The binder covered a patch on the sulfurtransferase TusA from Aureimonas, formed mainly by helices and nearby loops, where leucines and prolines lay among aspartates, a histidine and an arginine. All structures and outcomes here came from computer prediction, with nothing measured at the bench.

Target sequence: MADHVEREDRDDRDAATAARLELRGLKCPLPALRTARALREAADESVIEVLADDPLSPLDIAHLCRTEGHALLAQEDAPGGGWRFLIRRGAGRA

Starting binder, a 91-residue minibinder: SNLMRKALKRLVRRIVRRAAQTAAMTAAMAGKGRKEAKKLFKEYMKDYFEIFVKMMGGKVDKDEVRDMFEDIYDNEGDEILDEFEDLFEDN

The binder's first helix carried Ile15, Arg18, Gln21 and Met25, and its second carried Tyr44, Asp47, Tyr48, Glu50, Ile51 and Met55, all facing the target. Each trial was built on and compared with the best design so far, called the reference.

The first trial, R18Q, came out ahead in the prediction and became the reference. The binder's Arg18 had formed salt bridges with target Asp54 and Asp60 while lying against Cys28 and Leu56. Glutamine kept Leu56 and hydrogen-bonded to Asp60. A neutral donor apparently sufficed, though the contacts did not explain the gain.

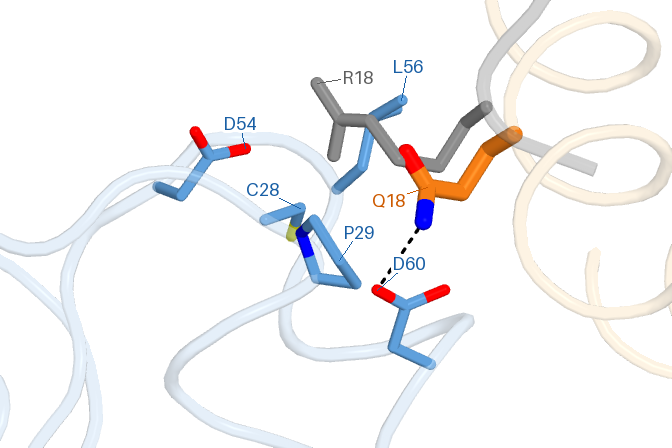
R18Q beside target Cys28, Asp54, Leu56 and Asp60, with the old side chain gray, the new one orange and target residues blue. The close-ups each come from a single predicted structure, whose polar contacts are dashed; the text follows the consensus of the predictions, so the two can differ.

With Y44E, predicted binding was much weaker. Tyr44, on the binder's second helix, had rested against target His63, and the variant could not be placed with confidence. A short, charged side chain was probably a poor substitute for the ring's broad surface.

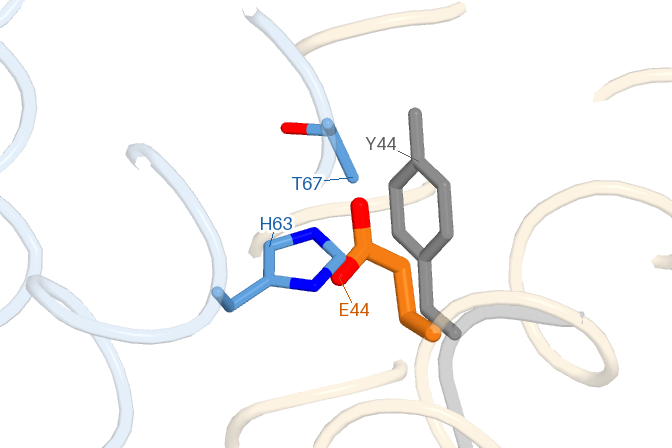
Y44E, laid onto the reference's pose, with target His63 and Thr67.

R14E, M25I and D47H together fell far behind, leaving no reliable model of the complex. Binder Arg14 had only grazed target Leu56, Met25 had covered Pro29 and Leu33, and Asp47 had made a hydrogen bond to His63 and a salt bridge to Arg66. Losing that acid was a plausible cause, but the edits could not be separated.

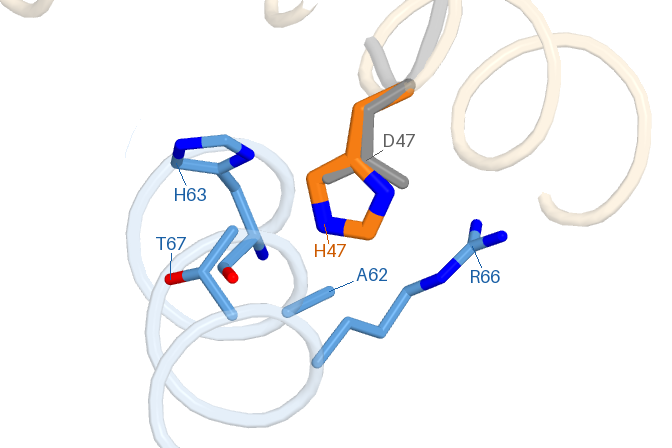
D47H, laid onto the reference's pose, with target His63 and Arg66.

Q21M gave weaker predicted binding. Methionine lay against target Pro29 just as glutamine had, and binder Gln18 gained contact with Cys28. Nothing in these contacts accounted for the decline.

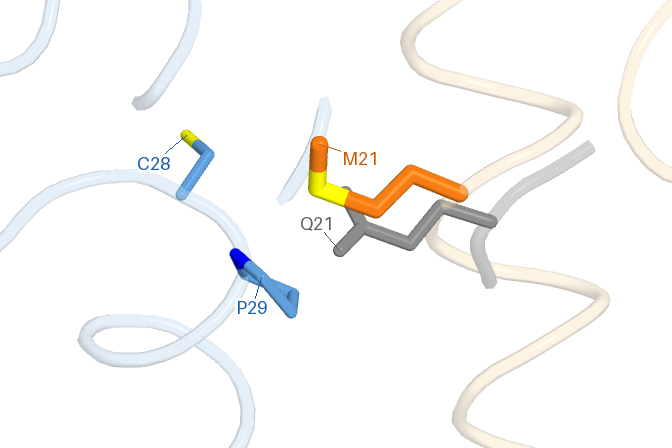
Q21M with target Cys28 and Pro29.

M55H also came out behind. The binder's Met55 had nestled against target Pro58 and Leu59, whereas histidine only brushed Pro58 and Gln75. A polar ring seemed ill suited to this greasy spot.

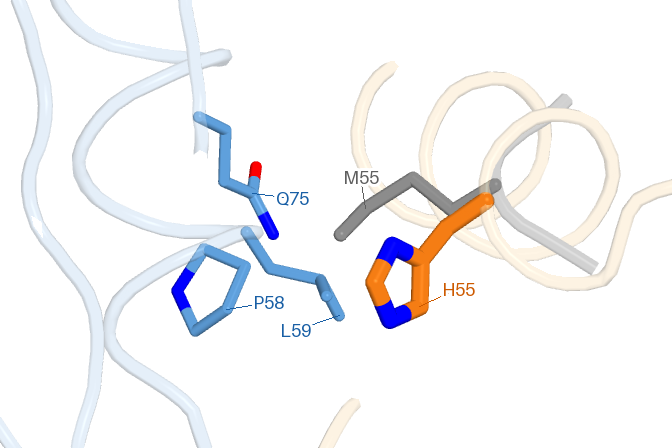
M55H with target Pro58, Leu59 and Gln75.

Predicted binding was far weaker with Q18F, and the binder's placement became uncertain. Phenylalanine could not supply glutamine's hydrogen bond to target Asp60, and its rigid ring may have fitted badly beside Leu56.

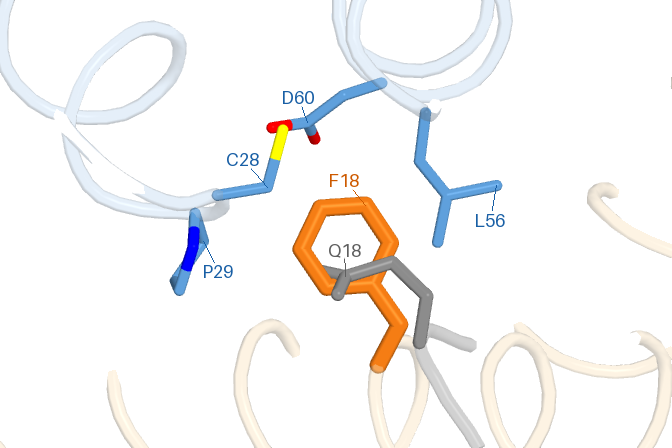
Q18F with target Cys28, Leu56 and Asp60.

I15G landed far behind, with no dependable binding mode. Ile15, on the binder's first helix, had leaned on target Leu59. Glycine removed that hydrophobic side chain and also tends to loosen helices, so either effect could have contributed.

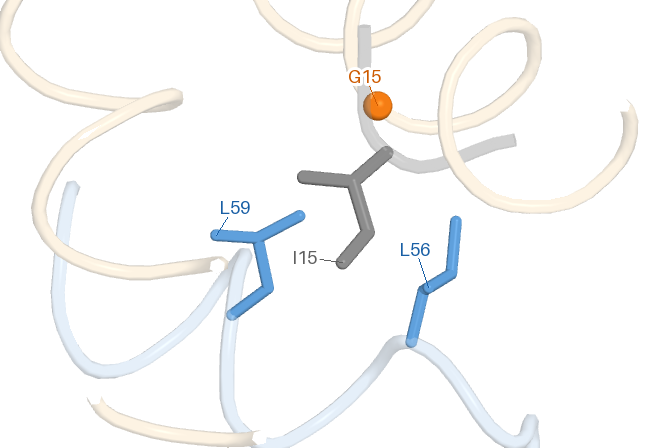
I15G with target Leu56 and Leu59.

For F52Q, predicted binding was weaker. Both side chains at this position on the binder's second helix made only glancing contact with target Leu59, and binder Gln18 picked up Cys28. The contacts explained little, though the aromatic ring may have supported the hydrophobic face around it.

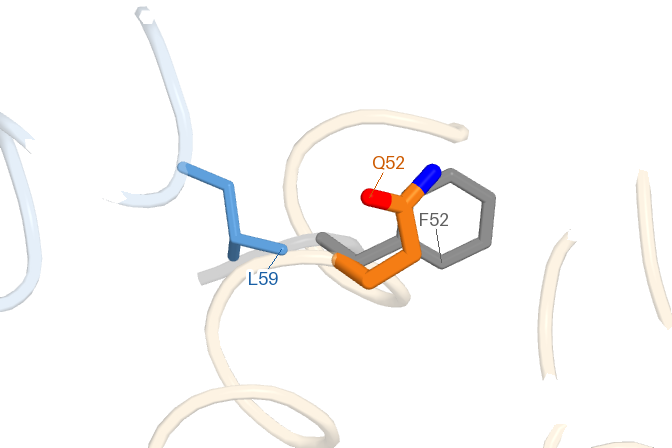
F52Q with target Leu59.

The combination of L3P, Q18R and Y44W came out far behind and yielded no trustworthy pose. Binder Leu3 had made no lasting target contact, while Gln18 had bonded to target Asp60 and Tyr44 had met His63. Since the starting design had accommodated Arg18, suspicion fell on proline in a helix or the bulkier tryptophan, though neither was tried alone.

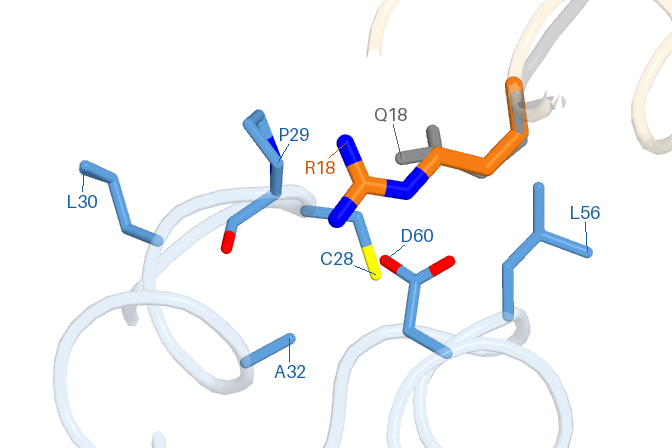
Q18R, laid onto the reference's pose, with target Cys28, Leu56 and Asp60.

M55L left predicted binding essentially unchanged, and the reference kept methionine. Leucine held on to target Leu59 but gave up Pro58. Set beside the histidine result, this suggested that nonpolar contact with Leu59 mattered most here.

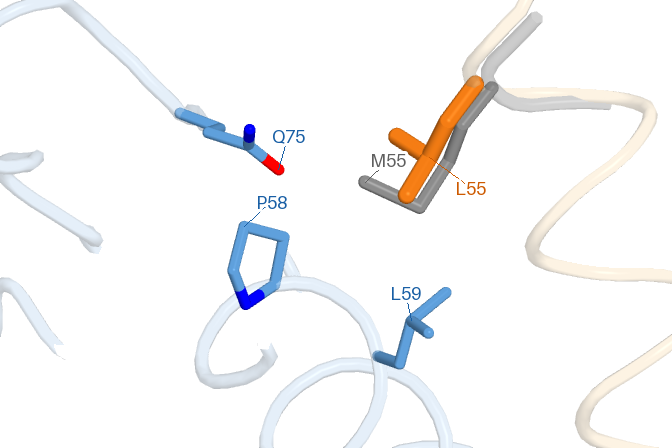
M55L with target Pro58, Leu59 and Gln75.

Q18H put the design far behind, with no convincing placement on the target. Binder Gln18 had touched target Leu56 and bonded to Asp60. Histidine can donate a hydrogen bond too, but its ring perhaps could not present the donor at the necessary angle.

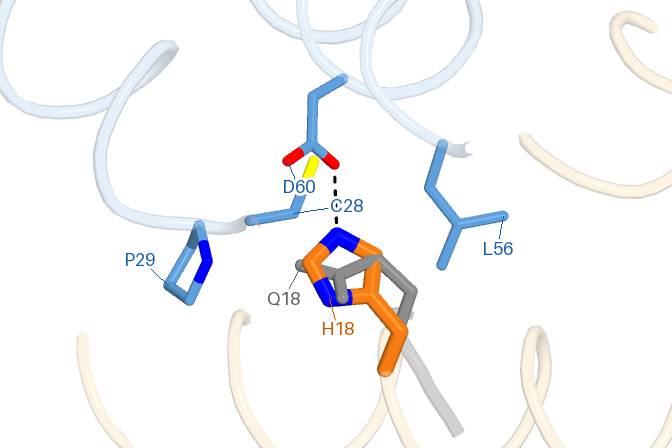
Q18H with target Cys28, Leu56 and Asp60.

With Q18R, T22N and F52W together, predicted binding was stronger, and all were carried into the new reference. Binder Arg18 regained target Cys28 and the salt bridges to Asp54 and Asp60. Thr22 had skimmed Asp60 and His63, while asparagine skimmed only His63. Trp52 sat against Leu59, which phenylalanine had hardly reached, and binder Gln21 now met Cys28. Better cover of Leu59 was an attractive explanation, but no edit could be credited individually.

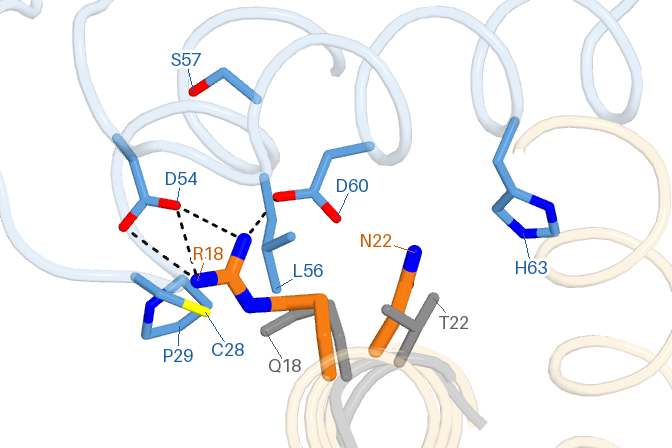
Q18R and T22N with target Cys28, Asp54, Leu56, Asp60 and His63.

Q21M, tried on this new background, came out ahead and joined the reference. Both glutamine and methionine contacted target Cys28, whereas in the earlier trial both had faced Pro29. Methionine may have suited the fairly nonpolar cysteine better, but the contacts alone did not settle why the outcome reversed.

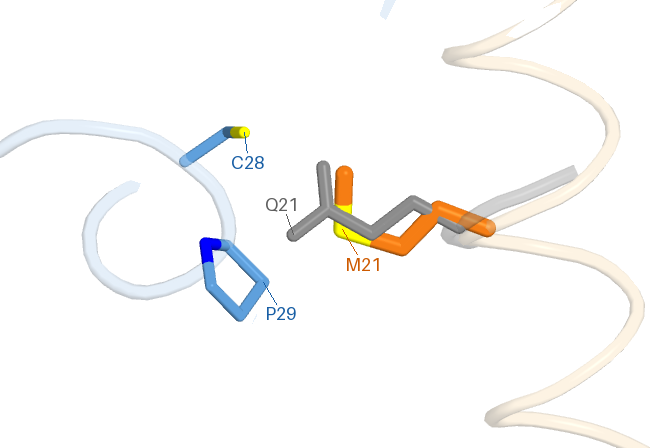
Q21M with target Cys28 and Pro29.

R14A, Y48L and I51T together made predicted binding much weaker, and the complex could not be modelled reliably. Binder Arg14 had been marginal at target Leu56, but Tyr48 had covered Leu59 and His63 and hydrogen-bonded to Asp60, and Ile51 had spanned Leu59, Ala62, His63 and Arg66. Losing the hydroxyl and shrinking the isoleucine were both plausible costs, with their shares unknown.

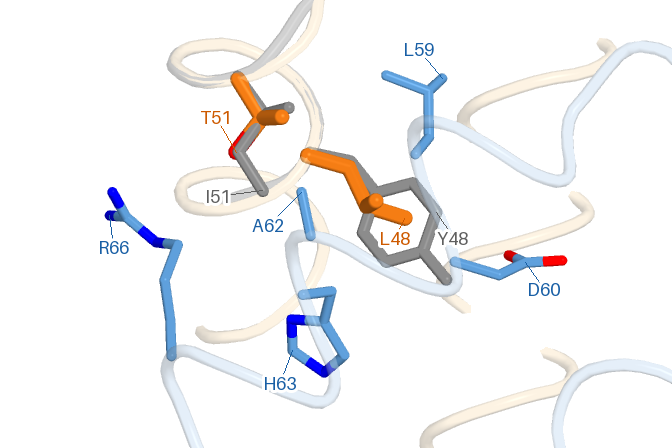
I51T and Y48L, laid onto the reference's pose, with target Leu59, Asp60, Ala62, His63 and Arg66.

I51V alone came out far behind in the prediction. Valine, just one carbon smaller, still touched target Leu59 and Ala62 but lost His63 and Arg66. The binder apparently needed isoleucine's full reach along this target helix.

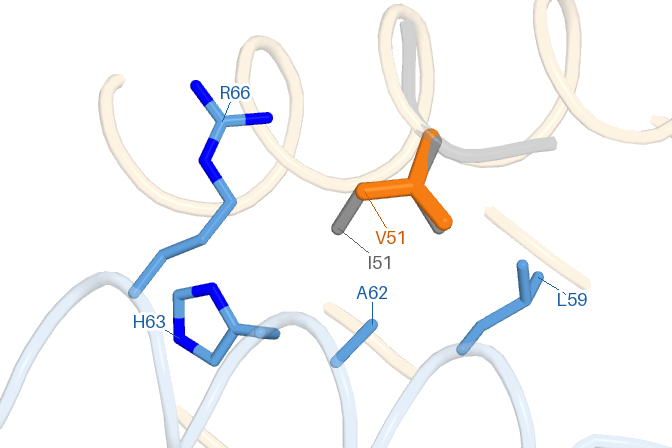
I51V with target Leu59, Ala62, His63 and Arg66.

Under R18M, predicted binding was much weaker. Methionine kept contact with target Cys28, Leu56 and Asp60 and added Leu59, but the salt bridges vanished. The first helix seemed to shift: binder Leu11 and Ile15 reached target Leu56 and Arg14 paired with Asp54, while Met21 lost Cys28 and Met25 lost Pro29. Nonpolar contact apparently could not replace a polar partner for Asp60.

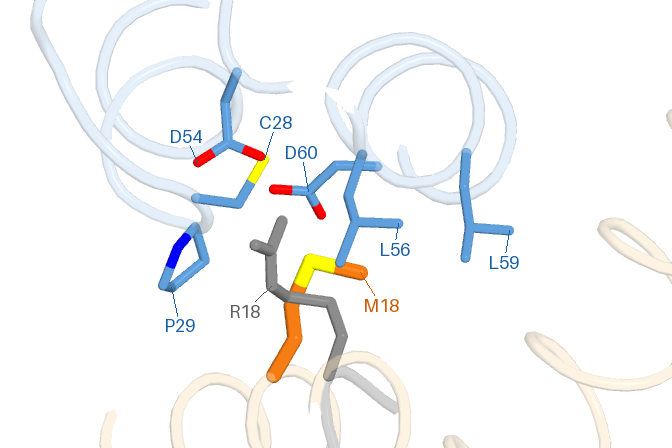
R18M with target Cys28, Asp54, Leu56, Leu59 and Asp60.

The best design overall carried Q21M, T22N and F52W, with the original Arg18 restored. It had a confidently modelled interface and came out far ahead of the start in the prediction.

Final binder: SNLMRKALKRLVRRIVRRAAMNAAMTAAMAGKGRKEAKKLFKEYMKDYFEIWVKMMGGKVDKDEVRDMFEDIYDNEGDEILDEFEDLFEDN

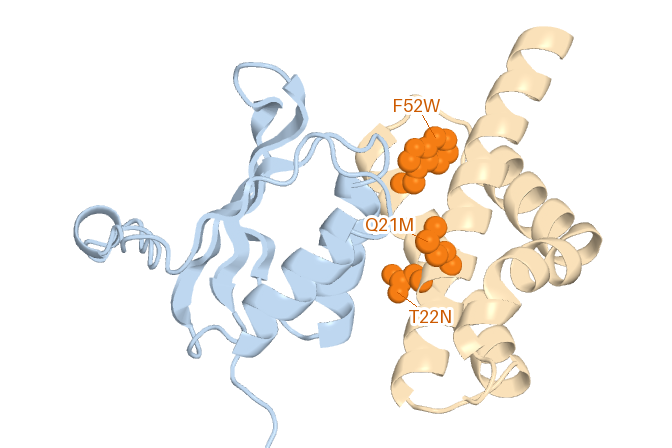
The whole final complex, with the target pale blue, the binder pale orange and side chains that differ from the start as orange spheres.

On this target, the predictions favored a hydrophobic face around the target's Leu59, built from binder Ile15, Tyr48, Ile51, Trp52 and methionine or leucine at 55. Binder position 18 needed a flexible hydrogen-bond donor for target Asp60, either glutamine or an arginine that also reached Asp54. Tyr44 served best among the residues tried against target His63, and methionine at 21 helped only in the background where it faced target Cys28. Binder Asp47 at target His63 and Arg66, Tyr48 at Asp60 and Met25 at Pro29 and Leu33 looked worth keeping, though they were changed only in combinations. The predictions disfavored rings or methionine at binder position 18, glycine at 15, glutamate at 44, a shorter side chain at 51, and polar replacements at 52 or 55.